The starting design, a 91-residue minibinder, lay with its first two helices and their adjoining loops against a CheW-like domain-containing protein from Halomonas.

Target sequence: MQTAGVPMVLFAAGAYRLALEARFVTGMADTPTAHRRVEASALLFQAPCSAPPVYWLTLSDAQGVWQLGVHQPVTLRSLAASELYPLPPLLLARRIHPALCGIAFEPPESRLLLDASKLWMHTHQGPA

Starting binder sequence: MSDFDDLSSKELAKELLKQIKKVIKKKKPSDDEEVKRLIKELIEAFPVIFKDGEVKELFKIFEKAEKKGKSAKEIIKAIEKYIEDLEDDDD

Predicted complex (target, then binder):
Amino acid sequence: MQTAGVPMVLFAAGAYRLALEARFVTGMADTPTAHRRVEASALLFQAPCSAPPVYWLTLSDAQGVWQLGVHQPVTLRSLAASELYPLPPLLLARRIHPALCGIAFEPPESRLLLDASKLWMHTHQGPA
Amino acid sequence: MSDFDDLSSKELAKELLKQIKKVIKKKKPSDDEEVKRLIKELIEAFPVIFKDGEVKELFKIFEKAEKKGKSAKEIIKAIEKYIEDLEDDDD
């Protein structure tokens, strides 16, 4: 195997640094265009950031397209699969958001690893 | 039986320390400063992923030991001692 890298979109949500697979991002814009949209900081941490998002990432799910508002820096980078550390099942039950699935190590920094397929699902499942 | 689905704070802290050790073994950092950097990155991430008071306390233990110039091994020992001293059950 000559290619071990996973293309990732790296971004910030307030003080937190995150990563999700680029194959789930179909577009980026500095102005939102979709009614289905949410800021990453509010979605993941229930803590809206006072600074406006720099970019809106376009994603999709079974319900169609939606947009995720993110903060700088925003970069595209290939990460080695060995740098992606998914959480074991025993620990997943204690996470605060189903999309927070692990940690991505990219020296000199680490990032919270996101499962794009679970980002919007939590928001629309409402109170349980 | 259903208690296996809801880890106590002590059990969660033990499992997180176990994950820290696994990541260190996997990444095989080359010196003490790289080990401390890995520990710091994990200890900073865990309170964000898991809302738990004892998980936040692990971060404080790390910060205190780092300010005192402790080695990675000494930091791990401090965390282990803290976890072992936790009460995990009420009567």
């Amino acid at each position: 195997m000559q290619t071990a890298g996973v293309p990732m979109v790296l971004f910030a949500a307030g003080a937190y640094r995150l990563a999700l697979e680029a194959r789930f991002v179909t577009g980026m814009a500095d102005t939102p265009t979709a009614h289905r949209r949410v800021e990453a900081s509010a979605l993941l941490f229930q803590a809206p950031c006072s600074a406006p998002p720099v970019y809106w990432l376009t994603l999709s799910d079974a319900q169609g397209v939606w947009q995720l508002g993110v903060h700088q820096p925003v970069t595209l980078r290939s990460l080695a699969a060995s740098e992606l550390y998914p959480l074991p099942p025993l620990l997943l039950a204690r996470r605060i958001h189903p999309a927070l699935c692990g940690i991505a190590f990219e020296p000199p920094e680490s990032r919270l690893l996101l499962d794009a397929s679970k980002l919007w699902m939590h928001t629309h499942q409402g109170p349980a | 039986m259903s208690d296996f689905d809801d880890l106590s704070s002590k059990e969660l802290a033990k499992e997180l320390l176990k994950q820290i050790k696994k990541v260190i073994k996997k990444k095989k950092p080359s010196d003490d400063e790289e080990v401390k950097r890995l520990i710091k990155e994990l200890i900073e991430a865990f309170p964000v992923i898991f809302k738990d008071g004892e998980v936040k306390e692990l971060f404080k233990i790390f910060e205190k030991a780092e300010k005192k110039g402790k080695s990675a091994k000494e930091i791990i020992k401090a965390i282990e001692k803290y976890i072992e001293d936790l009460e995990d059950d009420d009567d």

Binder helix 1 ran from a short target helix bearing Leu90, Leu91 and Arg94 toward target Tyr85 and Glu83. Helix 2 crossed the target strands carrying Ile103, Phe105 and Leu112, and the following loop lay along target Arg94 to Ile96. All structures and binding outcomes here were computed from a model, not measured. Each mutant was made from the best design so far, the incumbent, and substitutions always refer to the binder.

Leu42Phe+Ile49Tyr changed two helix 2 residues. Leu42 had rested on target Ile103 and Phe105, while Ile49 had contacted target Arg95 and Leu112 and hydrogen-bonded, backbone to backbone, with Ile96. The mutant was predicted to bind far more weakly and could not be placed reliably. One or both aromatic rings may have been too bulky.

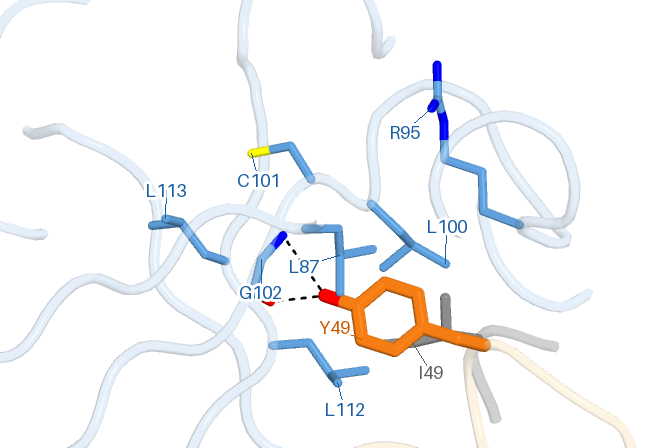
Ile49Tyr, with the old side chain in gray, the new in orange, and target residues including Leu87, Arg95 and Leu112 in blue. Throughout, dashed lines are the polar contacts of just the one model drawn; the text follows the consensus of the predictions, so the two can differ.

Phe4Asp+Val48Ala altered a loop residue with no consistent target contact and a helix 2 valine lying against target Tyr16, Phe45 and Leu112. It outperformed the starting design in silico and became the incumbent. Asp4 formed no steady contact, Ala48 retained target Tyr16, and binder Gln19 loosened from target Pro88. Alanine may have let the helix seat more comfortably, but neither substitution was tested alone.

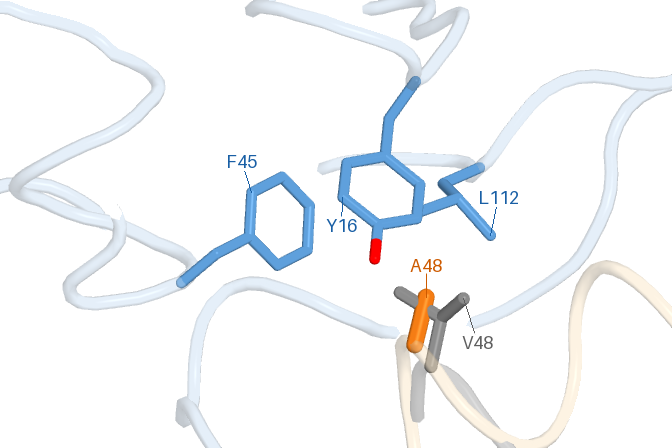
Val48Ala beside target Tyr16, Phe45 and Leu112.

Glu41Phe replaced a helix 2 glutamate that lay against target Glu109 and Ser110, hydrogen-bonding to the serine's side chain and backbone. The substitution was predicted to impair binding severely, and no dependable pose emerged. A phenyl ring cannot make those bonds and probably suited this polar patch poorly.

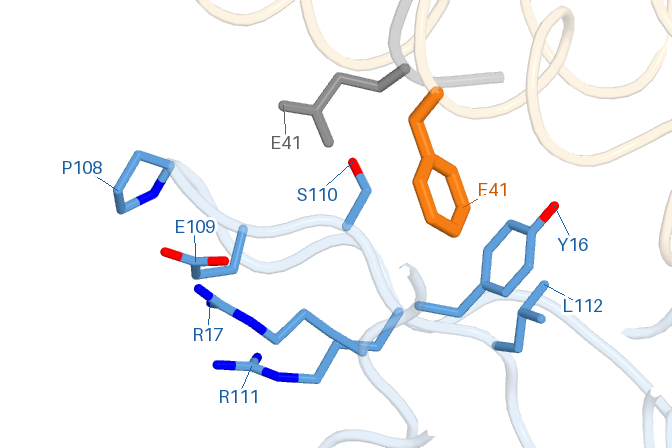
Glu41Phe with target residues including Arg17, Glu109 and Ser110.

In helix 1, Glu15Leu exchanged a glutamate that contacted target Leu91. This mutant underperformed the incumbent in silico. Leu15 reached both target Leu90 and Leu91, but binder Leu7 lost Leu90, suggesting that the new hydrophobic contact displaced an existing one.

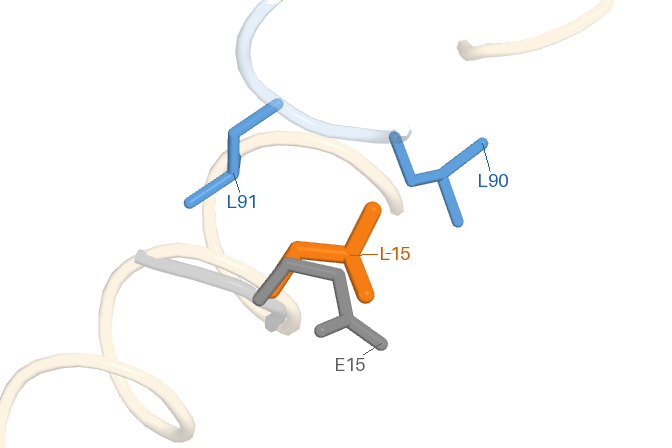
Glu15Leu next to target Leu90 and Leu91.

Leu12Thr shortened a helix 1 side chain that rested on target Arg94. Predicted binding was much weaker. Thr12 still touched Arg94 and added a hydrogen bond to it, but binder Leu7 lost target Leu90 and its own backbone bond to Arg94, and binder Glu41 stopped packing against target Ser110. The new bond apparently did not offset these losses.

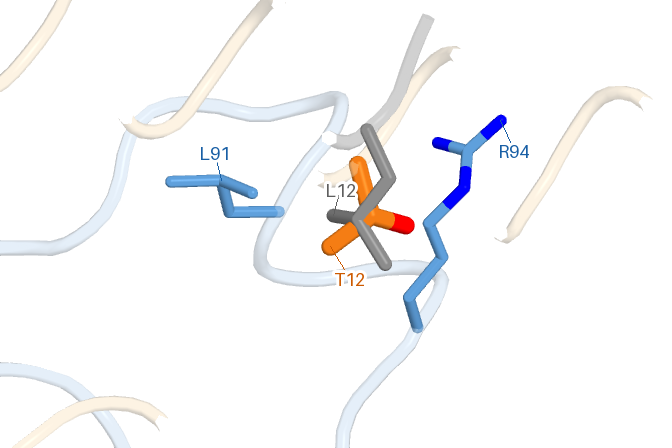
Leu12Thr near target Leu91 and Arg94.

Lys27Pro replaced the helix 1 lysine that formed a salt bridge with target Glu83 and leaned on Tyr85. In silico, the mutant underperformed by a wide margin. Pro27 had no steady partner, and the binder shifted, gaining contacts including target Pro108 but losing others including Tyr16. Loss of the charge pair and proline's tendency to disrupt helices were both plausible causes.

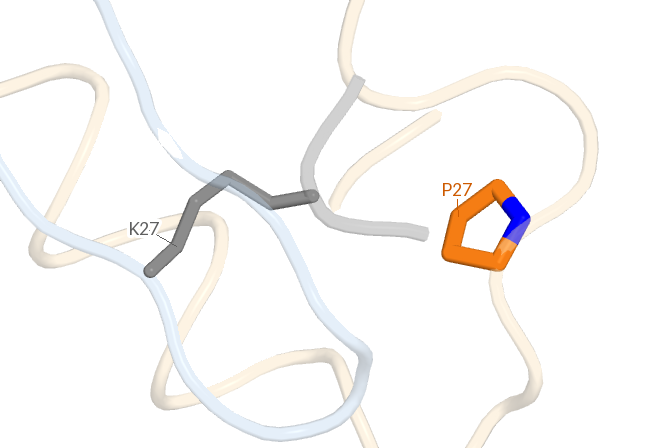
Lys27Pro, with the earlier binder overlaid on the new pose and no target residue near enough to draw.

Phe50Val changed the loop residue that sat among target Leu87, Leu91, Arg94 and Arg95. It was predicted to impair binding greatly. Val50 kept only Arg94, and binder Ile49 lost target Arg95, although helix 1 gained contacts elsewhere. Valine was probably too small to fill the space between the target's leucines and arginine stems.

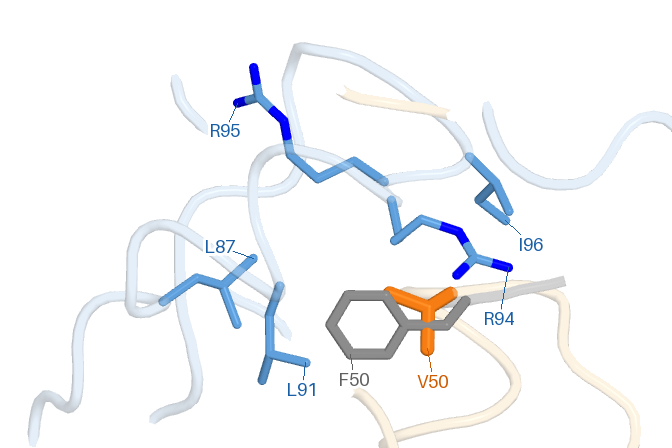
Phe50Val amid target Leu87, Leu91, Arg94, Arg95 and Ile96.

Val23Ala trimmed a helix 1 residue that met target Tyr85 and Phe105. The mutant was predicted to bind much more weakly, with no well-defined placement. A lone methyl group likely left a gap against these aromatic rings.

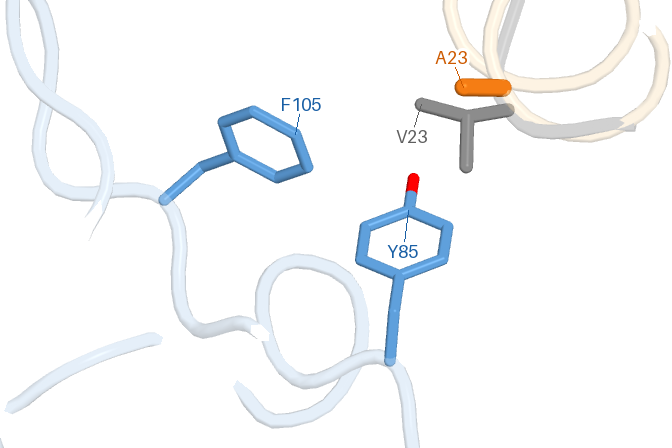
Val23Ala overlaid on the earlier design's pose, with target Tyr85 and Phe105.

Leu12Tyr+Glu15Asn altered helix 1 residues that touched target Arg94 and Leu91, respectively. The pair underperformed heavily in silico. Tyr12 contacted target Leu90 and Arg94, Asn15 moved to Leu90, and the pose shifted, breaking the bond from the binder's Leu7 backbone to Arg94. The larger ring may have pushed the helix aside, though its effect could not be separated from that of Asn15.

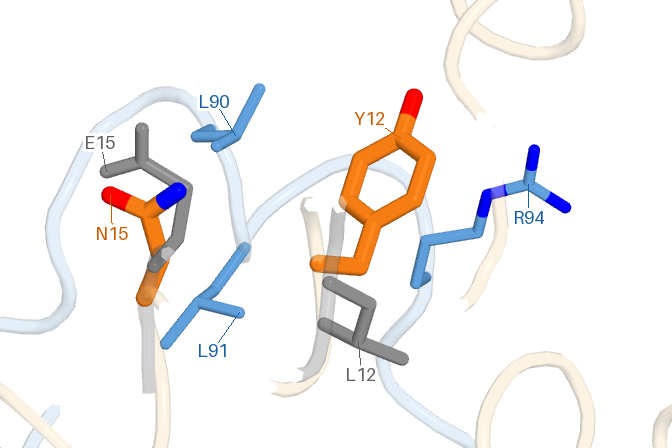
Leu12Tyr+Glu15Asn facing target Leu90, Leu91 and Arg94.

Ser8Tyr+Ser9Phe replaced two serines at the entrance to helix 1 that only grazed target Arg94. Binding was predicted to be far weaker, and the modelled complex was too uncertain to assign contacts. The rings may have crowded the site, or the helix may have lost a stabilizing serine cap.

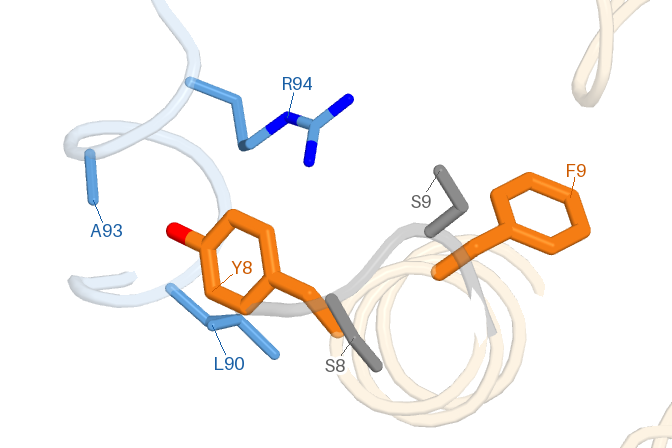
Ser8Tyr+Ser9Phe alongside target Leu90, Ala93 and Arg94.

Ser8Tyr+Gln19Leu combined the same loop substitution near target Arg94 with one at a helix 1 glutamine that brushed target Pro86, Pro88 and Leu91. Together they were predicted to impair binding sharply. Tyr8 settled against target Arg94, while Leu19 made only glancing contacts. Binder Leu7 lost target Leu90 and Arg94, and binder Lys27 lost its salt bridge. These losses probably outweighed the gains, but could not be assigned to either substitution.

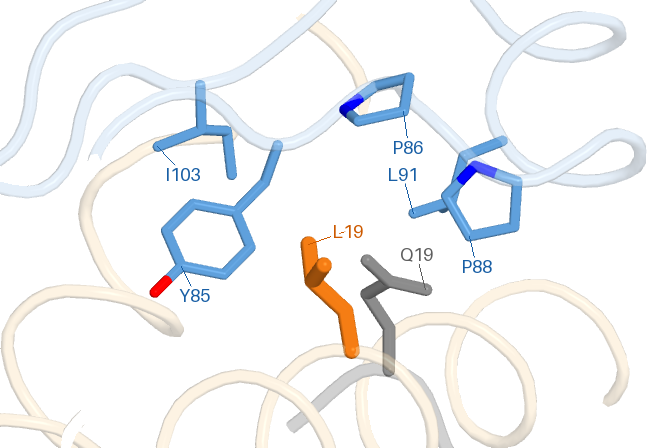
Gln19Leu with target Tyr85, Pro86, Pro88, Leu91 and Ile103.

Leu16Gln+Ala45Ile changed a helix 1 leucine lying on target Leu91 and a helix 2 alanine just within reach of target Ile103 and Leu112. The mutant greatly underperformed in silico. Ile45 engaged target Ser110, Arg111 and Leu112, but Gln16 scarcely reached Leu91, and binder Glu41 and Ile49 lost packing. A weakened hydrophobic contact, crowding along helix 2, or both could have been responsible.

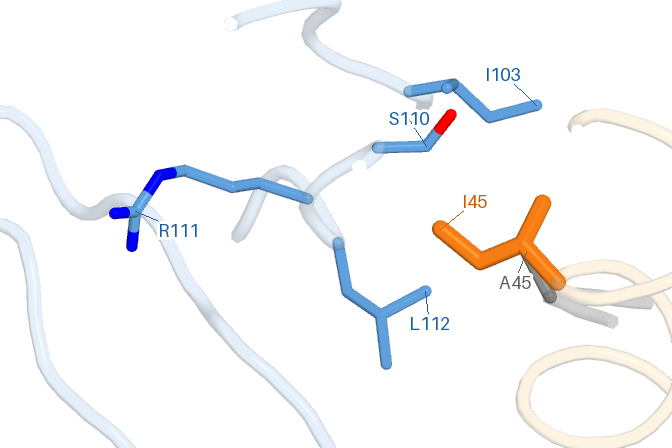
Ala45Ile against target Ile103, Ser110, Arg111 and Leu112.

Gln19Tyr replaced the glutamine that lightly touched target Pro86, Pro88 and Leu91. This mutant was predicted to bind more tightly and became the incumbent. Tyr19 nestled against target Tyr85, Leu87, Pro88, Leu91 and Ile103 and hydrogen-bonded to the Tyr85 backbone. Binder Lys26 gained target Ser82, while binder Leu12 and Ile49 lost target Arg94 and Leu87, respectively. Tyrosine apparently filled an underused hydrophobic hollow, with a reach and a hydroxyl group that leucine had lacked.

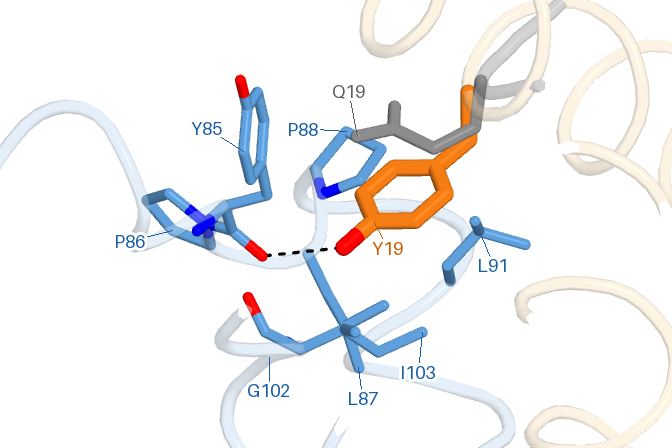
Gln19Tyr among target residues including Tyr85, Leu87, Pro88, Leu91 and Ile103.

Arg37Asn+Phe50Leu altered a helix 2 arginine without a steady target partner and the phenylalanine contacting target Leu87, Leu91, Arg94 and Arg95. It underperformed the new incumbent in silico. Asn37 remained unengaged, Leu50 held only Leu91 and Arg94, and binder Ile49 lost target Arg95. A new backbone hydrogen bond between binder Lys51 and target Arg94 seemingly did not make up for the thinner packing.

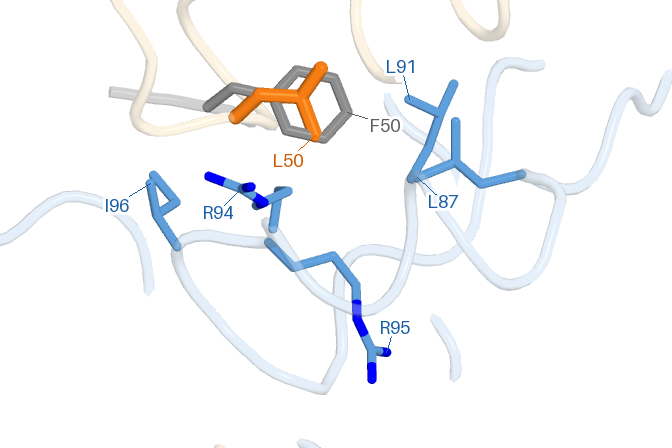
Phe50Leu with target Leu87, Leu91, Arg94, Arg95 and Ile96.

Asp5Lys+Phe50Leu paired the same phenylalanine substitution with a charge reversal at a loop position lacking stable target contact. The combination was predicted to impair binding. Lys5 found no lasting partner, and Leu50 again missed target Leu87 and Arg95, the likelier source of the decline. Binder Lys51 both packed against target Arg94 and formed the backbone bond to it.

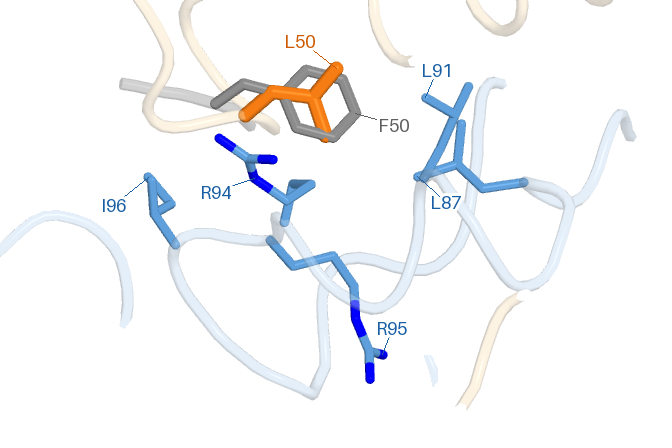
Phe50Leu beside target Leu87, Leu91 and Arg94 to Ile96.

Phe50Leu alone removed the ring from its site between target Leu87, Leu91, Arg94 and Arg95. The mutant was predicted to bind far more weakly. Leu50 retained Leu91 and Arg94, while binder Ala48 and Ile49 lost target Leu112 and Arg95, respectively, again suggesting that the site needed the larger ring. The Lys51 backbone bond may have cushioned the two double mutants, but the contacts did not explain how their other substitutions would promote it.

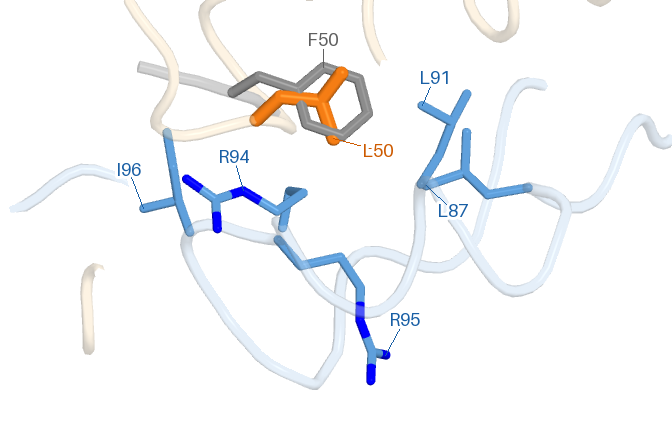
Phe50Leu and the surrounding target Leu87, Leu91, Arg94, Arg95 and Ile96.

The best design overall was Phe4Asp+Gln19Tyr+Val48Ala, which was predicted to bind far more tightly than the starting design and had a confidently modelled interface.

Final binder sequence: MSDDDDLSSKELAKELLKYIKKVIKKKKPSDDEEVKRLIKELIEAFPAIFKDGEVKELFKIFEKAEKKGKSAKEIIKAIEKYIEDLEDDDD

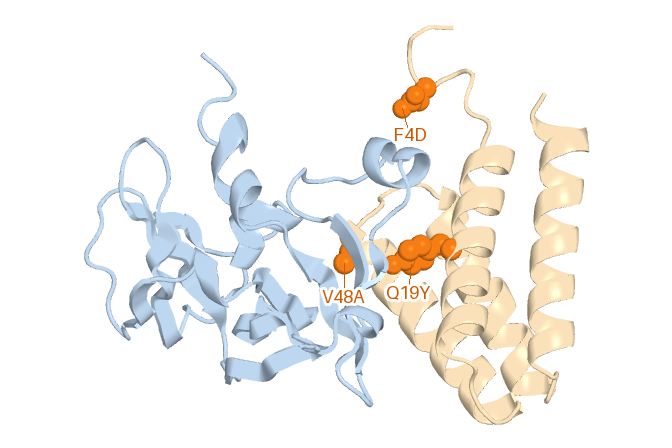
The final complex, with the target in pale blue, the binder in pale orange, and the Asp4, Tyr19 and Ala48 side chains as orange spheres.

Taken together, the predictions favored a binder with two aromatic anchors around target Leu87 and Leu91: a tyrosine at position 19 that also bonded to the target backbone, and a phenylalanine at 50. Medium-sized aliphatic side chains at binder positions 16, 23, 42 and 49 completed the hydrophobic core over target Tyr85, Leu91, Ile103, Phe105 and Leu112. Alanine sufficed at 48, although it was tested only alongside Asp4. At the rim, the favored design paired binder Lys27 with target Glu83, binder Glu41 with target Arg17 and Ser110, and binder Asp52 with target Arg94, and it kept the backbone bond from binder Ile49 to target Ile96.

The predictions disfavored shrinking binder Val23 or Phe50 and placing proline at 27 or phenylalanine at 41. On the less certain evidence of double mutants, they also disfavored added bulk at 42, 45 and 49 and a polar residue at 16. Positions 8, 9, 12 and 15 were best left unchanged among the variants tried, since every mutant there either disturbed the contacts of binder Leu7 with target Leu90 or Arg94 or left the pose uncertain.